# Mutating a minibinder against a DUF192 domain-containing protein

The surface this binder covers is mostly loop, with a short helical stretch, and mixes aromatic, aliphatic and polar side chains. It belongs to a DUF192 domain-containing protein from Betaproteobacteria. All structures and binding effects described here, however plausible, are computed rather than measured.

Target sequence: MLRCRFFTLIILLLLAVESSATQTVPPAIPLKILNHRLSAEIAHTPTARSKGLMHRTQLDKNSGMLFIFPKTNIYSMWMLNTFIPLSVAFLDEKGVILNIADMSPHSLASHSSAQPAKYALEMNLGWFTEKNITTGVQVEGLEQAPQAE

Starting binder, 93 residues: ESEEFKQKLVALMQEMFRQDLELFEEFREFFRKKAREDGRSDEFDVVLDDEGYIYLTGPDPADPNAPDALVRYQRDFAEEVLGVEDVEEFVNQ

Computed backbone of the complex, before any changes:
């Protein structure tokens, strides 16, 4: 009798976990920088921004994450529990690149925006440099981004 | 403190918390106390996810000082709660 009740609880827990896992993946939007297209997952909620790309074991070549902050301010990024090497571009409210930093896996070093930023865009390490994307370049497609929560 | 030390301390603490959720809850209460003493928001907090990795929350999760606070609070926890006398030796075991 007790063993039958435990099996029922396990089944319900498995269903709840599966449902929860599928609902936490943020949507992605297409962006363009110069003549280069990318797909950015969206981090617009407090939880999504805090987690970022943590635990990912790989990121497709032209895939990244767009962080959307609730207000324009100086922001910092770090690589706590982040396994893949990344580059970050901090963007102003218009989507103009303020500065770019390269970030090592697991590093707790802070990388700050050079000026007040509204967005940060994380890509695979070296993605911006490889494509000759530097400070002052416009990121296109941000009109598709949701408002930050 | 060196970047290597910081990474080893964070990794060791995560492994300990993954194996002992009550220890994590004790650390979380300690973290909140230290954060209040530092004048940080009551929303500045530490969470252990279901895969056993920690992350920080709060009104400004992109705060440039949050990494140093996490490391300092873990060092203080090791010394003050776990009774570790030499934290550098502790992380190198």
């Amino acid at each position: 009798m007790l063993r039958c009740r435990f099996f029922t609880l396990i089944i319900l827990l498995l269903l709840a976990v599966e449902s929860s896992a599928t609902q936490t993946v943020p949507p992605a939007i297409p962006l363009k920088i110069l003549n280069h297209r990318l797909s950015a997952e969206i981090a617009h909620t407090p939880t999504a921004r805090s987690k970022g790309l943590m635990h990912r074991t790989q990121l497709d070549k032209n895939s990244g994450m767009l962080f959307i902050f609730p207000k324009t301010n100086i922001y910092s990024m770090w690589m706590l529990n982040t396994f893949i090497p990344l580059s970050v571009a901090f963007l102003d409210e218009k989507g103009v690149i303020l500065n770019i930093a390269d970030m090592s896996p697991h590093s707790l070093a802070s990388h700050s925006s050079a000026q007040p930023a509204k967005y940060a865009l994380e890509m695979n390490l070296g993605w911006f440099t490889e494509k000759n994307i530097t400070t002052g370049v416009q990121v296109e497609g941000l009109e598709q981004a949701p408002q930050a929560e | 403190e060196s970047e290597e030390f910081k990474q080893k301390l964070v990794a060791l603490m995560q492994e300990m918390f993954r194996q002992d959720l009550e220890l994590f809850e004790e650390f979380r209460e300690f973290f909140r106390k230290k954060a209040r003493e530092d004048g940080r928001s009551d929303e500045f907090d530490v969470v252990l996810d279901d895969e056993g990795y920690i992350y920080l929350t709060g009104p400004d999760p992109a705060d440039p000082n949050a990494p140093d606070a996490l490391v300092r609070y873990q060092r203080d926890f090791a010394e003050e709660v776990l009774g570790v006398e030499d934290v550098e030796e502790f992380v190198n075991q």

Each trial mutates the parent sequence, meaning the best binder so far, and is compared with it.

## Trial 1: D49I/L56I

Binder D49, on strand 1, hydrogen-bonds to target H55. On strand 2, L56 rests against target W78 and bonds through its backbone to target S50. The modelled interaction gets much weaker, and no reliable pose emerges. Isoleucine cannot replace the aspartate's hydrogen bond, though either mutation could be responsible.

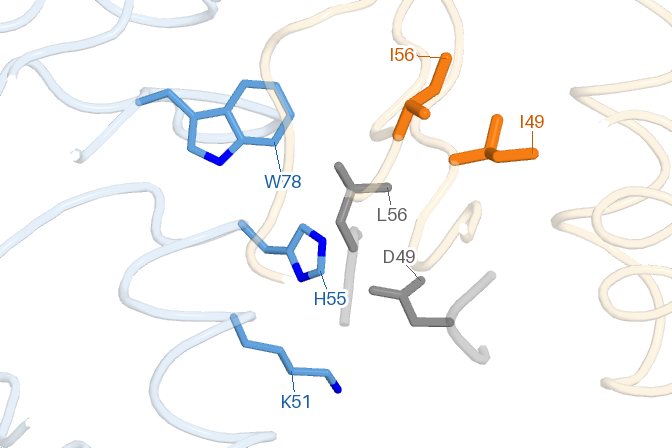
D49I/L56I laid onto the parent's pose near target K51, H55 and W78, with old side chains gray, new ones orange and target residues blue. These views use one predicted model apiece and draw its polar contacts as dashes; the text goes by what most predictions agree on, which may be fewer bonds.

## Trial 2: D49Y/I54N

The partner of target H55 changes along with I54, whose backbone bonds to target N81. The result is a much weaker modelled interaction with an uncertain pose. Tyrosine may be too bulky, or asparagine may destabilize strand 2.

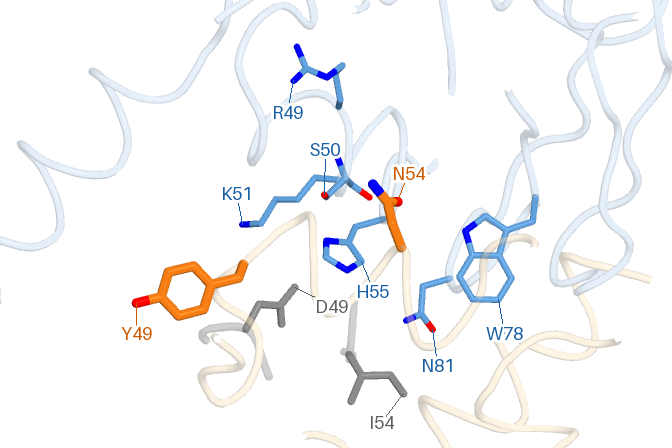
D49Y/I54N overlaid on the parent's pose near target H55, W78 and N81.

## Trial 3: E3M/L56E

In helix 1, E3 hydrogen-bonds to target S107 and the L108 backbone, while binder L56 meets target W78. The modelled interaction weakens sharply, leaving no dependable pose. Removing polar bonds and placing a charge against tryptophan are both plausible costs.

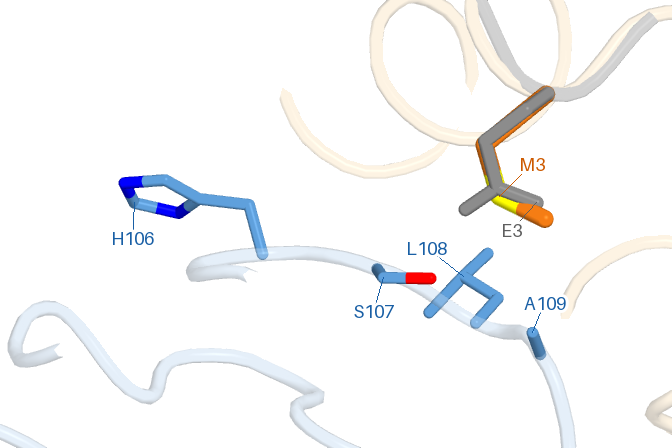
E3M overlaid on the parent's pose beside target H106 through A109.

## Trial 4: P61E/A62S

In the loop after strand 2, P61 grazes target S50. Its neighbour A62 lies against target Y75 and S76, sharing a backbone hydrogen bond with the latter. The modelled interaction gets stronger, and both mutations enter the parent sequence.

E61 forms a salt bridge with target R49 and takes over the Y75 packing and S76 bond, while binder S62 only skims the surface. Charge pairing probably helps, although neither mutation is tested alone.

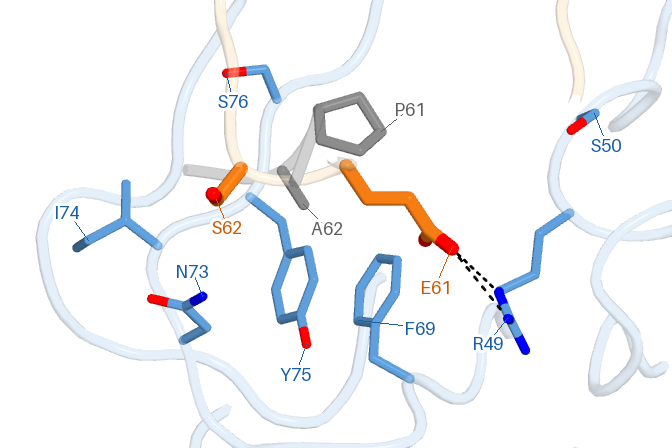
P61E/A62S with target R49, F69, Y75 and S76.

## Trial 5: E3W/I54W

Binder E3 now bonds to the backbone of target L108 and A109, and I54 keeps its backbone bond to target N81. With two tryptophans, the modelled interaction becomes far weaker. The binder cannot be placed reliably, perhaps because a large ring crowds the interface or the fold.

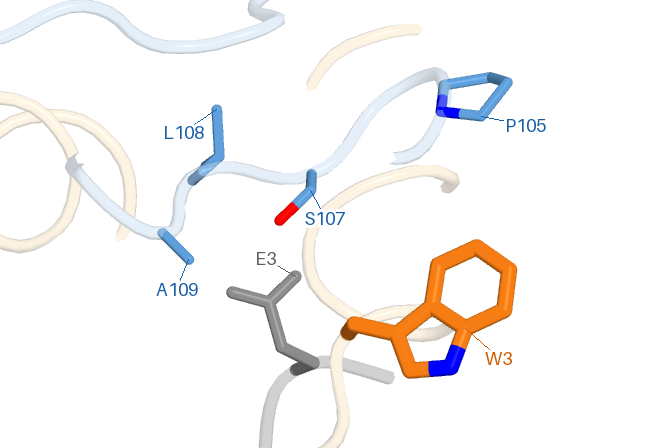
E3W with target P105, S107, L108 and A109.

## Trial 6: K6R/A66I

K6, in helix 1, only brushes target L108, and A66, in helix 3, has no consistent target contact. The modelled interaction gets much stronger, so both mutations are carried forward.

R6 lies along target L108 and hydrogen-bonds to its backbone. I66 just reaches target W78, while binder Y55 loses its packing against target S50. Arginine's longer reach and extra hydrogen-bond donors may explain the gain, but isoleucine could contribute too.

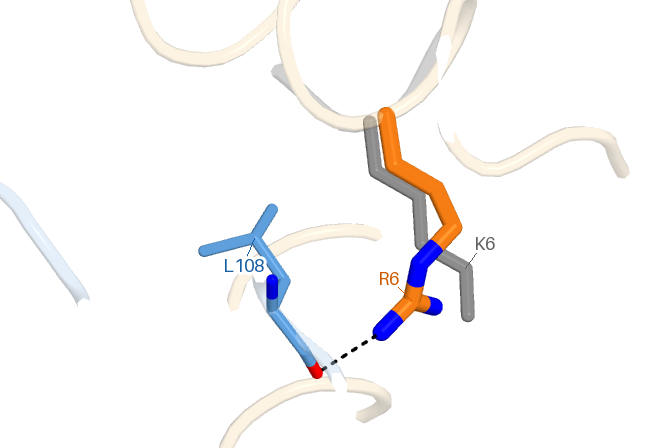
K6R beside target L108.

## Trial 7: Y55N/L56A

On strand 2, Y55 covers target K51 and M54, and L56 contacts target S50 and W78. Here the modelled interaction weakens greatly. Both smaller replacements make only glancing contacts, and binder Q14 loses its bond to target N81. The strand probably needs more hydrophobic bulk to fill this surface.

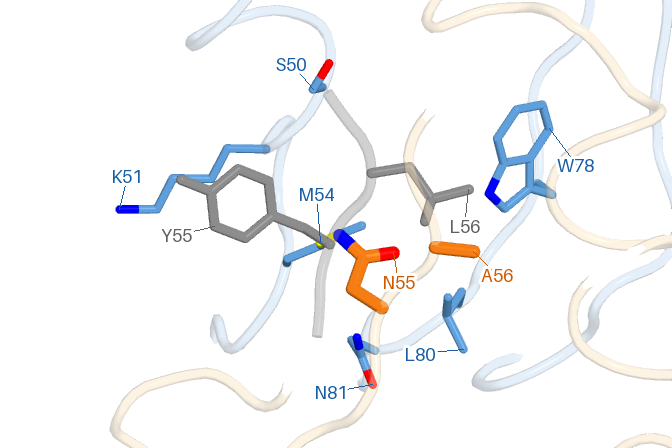
Y55N/L56A with target K51, M54, W78 and L80.

## Trial 8: E61P/P64F

Binder E61 engages target R49, F69, Y75 and S76, and the backbone of P64 bonds to target S110. A much weaker modelled interaction follows. P61 merely grazes target Y75, and F64 finds no lasting partner, suggesting that the loop has lost its anchors.

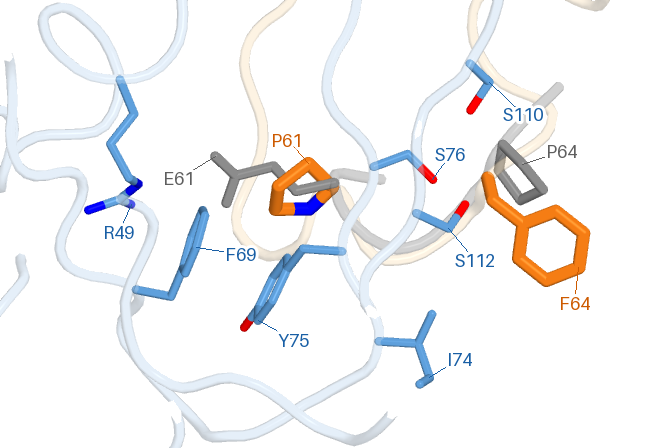
E61P/P64F with target R49, Y75, S76 and S110.

## Trial 9: R6Y/I54E

Binder R6 holds target L108, and I54 makes its backbone bond to target N81. The modelled interaction gets far weaker, with no trustworthy pose. Tyrosine may not reproduce arginine's hydrogen bonding, and glutamate generally suits a strand less well than isoleucine.

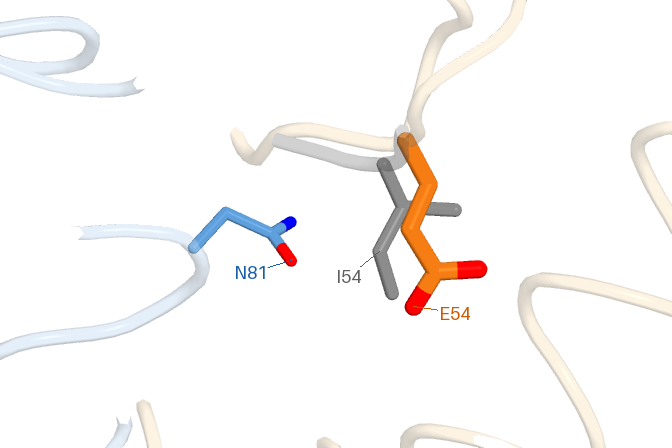
I54E overlaid on the parent's pose beside target N81.

## Trial 10: Y53R/P64Y

Y53, on strand 2, sits against target H55, N81 and F83, while P64 bonds to target S110. This pair greatly weakens the modelled interaction and leaves the pose unresolved. Lost aromatic packing or a reshaped loop could account for it.

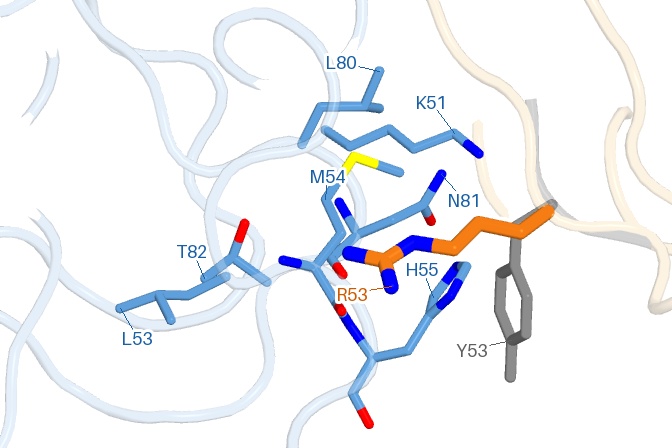
Y53R overlaid on the parent's pose near target M54, H55 and N81.

## Trial 11: D42P/Y55F

Binder loop residue D42 has no persistent target contact, and Y55 lies on target K51 and M54. The modelled interaction strengthens, making this the parent sequence.

F55 keeps both contacts and adds target S50, and I66 settles against target W78, although L56 loses its backbone bond to target S50. The ring may fit better without its hydroxyl. P42 still has no steady partner, so contacts cannot explain any contribution it makes.

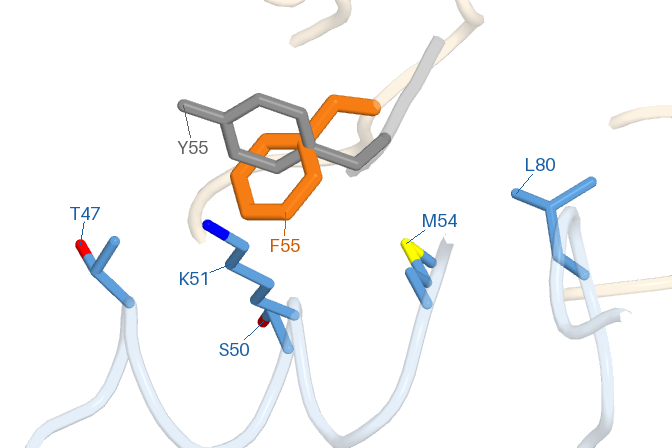
Y55F with target T47, S50, K51 and M54.

## Trial 12: F55Y/E61P

F55 covers target S50, K51 and M54, and E61 pairs with target R49 beside F69 and Y75. Restoring both starting residues makes the modelled interaction much weaker. Y55 gives up target S50, while P61 keeps target Y75 and the S76 bond but loses R49 and F69. This suggests that the glutamate side chain matters beyond the backbone bond.

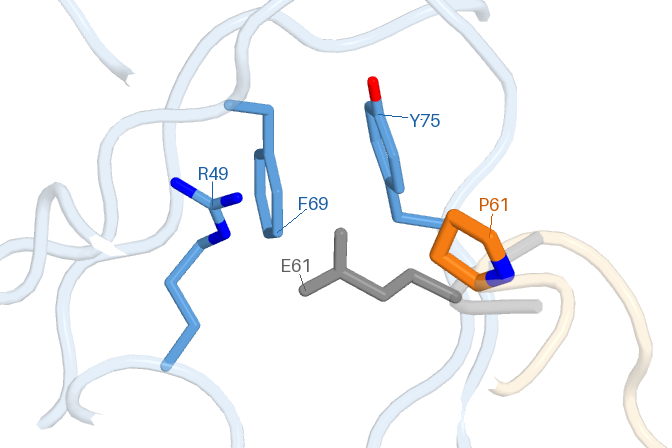
E61P with target R49, F69 and Y75.

## Trial 13: P64G/P67M

P64 bonds to target S110, and P67, in helix 3, nestles against target W78 and L108. The modelled interaction comes out far weaker. G64 keeps the bond and M67 even adds target L80, but binder L56 and L70 both lose target W78. Methionine may displace these neighbours, or glycine may loosen the loop.

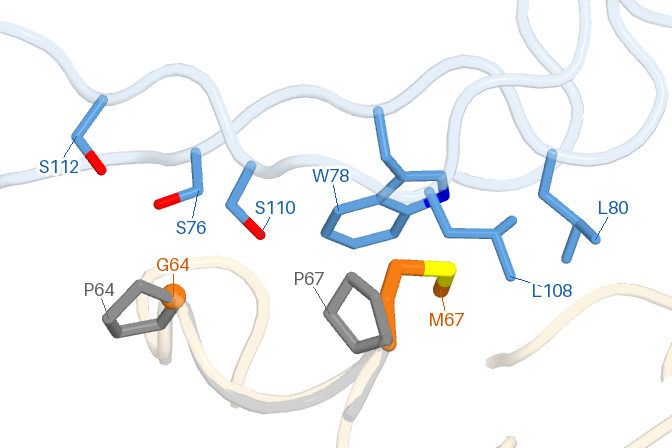
P64G/P67M with target W78, L80, L108 and S110.

## Trial 14: D49H/S62L

D49 bonds to target H55, while S62 lightly contacts target N73 through S76. The modelled interaction weakens substantially, and no clear pose is found. Histidine may substitute poorly for the carboxylate, or leucine may crowd the loop.

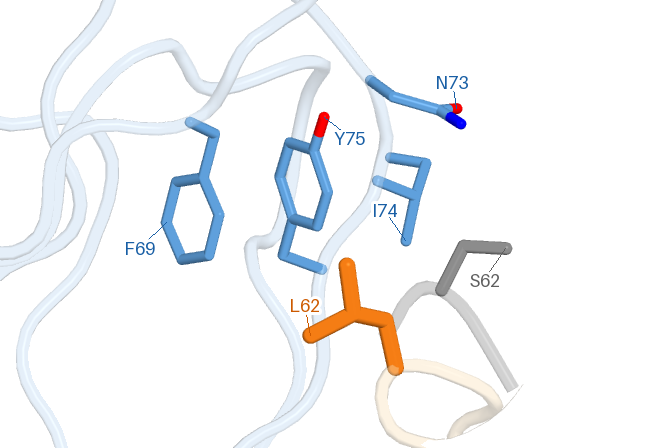
S62L overlaid on the parent's pose near target F69, N73, I74 and Y75.

## Trial 15: Q7S/F55I

Q7, in helix 1, leans on target H106, and F55 spans target S50, K51 and M54. The variant's modelled interaction is much weaker. S7 gains a bond to the target H106 backbone, but I55 scarcely reaches the target, and binder L56 and L70 slip off target W78. A branched side chain seems a poor replacement for the flat ring.

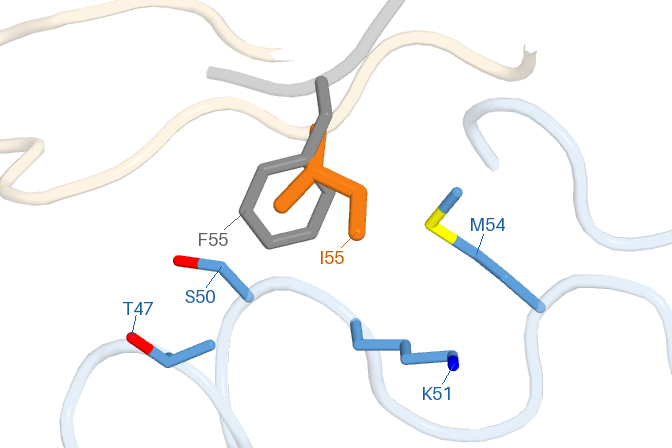
F55I with target T47, S50, K51 and M54.

## Trial 16: R6Q/Y53I

R6 packs against and bonds to target L108, and Y53 contacts target H55, N81 and F83. The modelled interaction gets much weaker. Q6 loses the hydrogen bond, I53 no longer reaches target F83, and nearby binder residues lose packing too. Both replacements are probably too short.

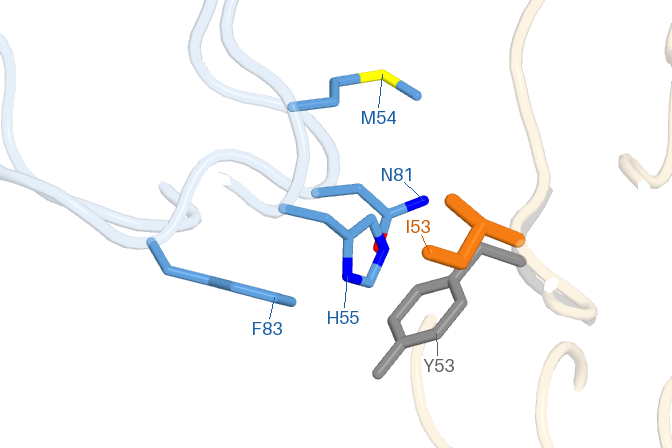
Y53I with target M54, H55, N81 and F83.

## The best design

The trial 11 design ranks highest, with a much stronger modelled interaction than the start and a confidently predicted interface. It carries K6R/D42P/Y55F/P61E/A62S/A66I.

Final sequence: ESEEFRQKLVALMQEMFRQDLELFEEFREFFRKKAREDGRSPEFDVVLDDEGYIFLTGPDESDPNIPDALVRYQRDFAEEVLGVEDVEEFVNQ

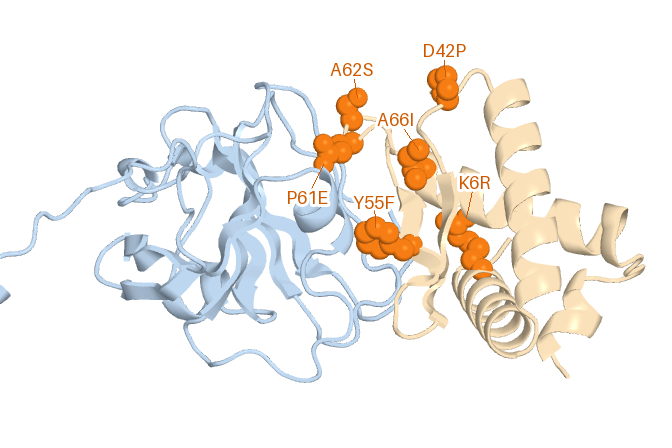
The final complex, with the target pale blue, the binder pale orange and side chains that differ from the start as orange spheres.

## What the predictions favor

Because every trial pairs two mutations, preferences at single positions are inferences.

The predictions favor hydrophobic cover for target W78 from binder L56, I66, P67 and L70. On strand 2, they favor aromatic rings: Y53 against target H55 and F83, and F55 against target S50, K51 and M54. Between these rings, strand-forming I54 presents its backbone to target N81.

Around this packing, they favor well-placed polar groups. Binder E61 pairs with target R49, R6 and E3 reach the target L108 backbone, and D49 bonds to target H55. Proline at binder position 64 may hold the loop in shape beside target S110.

The changes to avoid are those found in variants with weaker predicted binding: removing the rings at binder positions 53 and 55, giving up the charged side chains at 3, 6, 49 or 61, and replacing I54, L56, P64 or P67. An added hydrogen bond is not enough by itself, since the bond from binder L56 to target S50 returns in several much weaker models. The predictions favor keeping the packing and polar anchors intact together.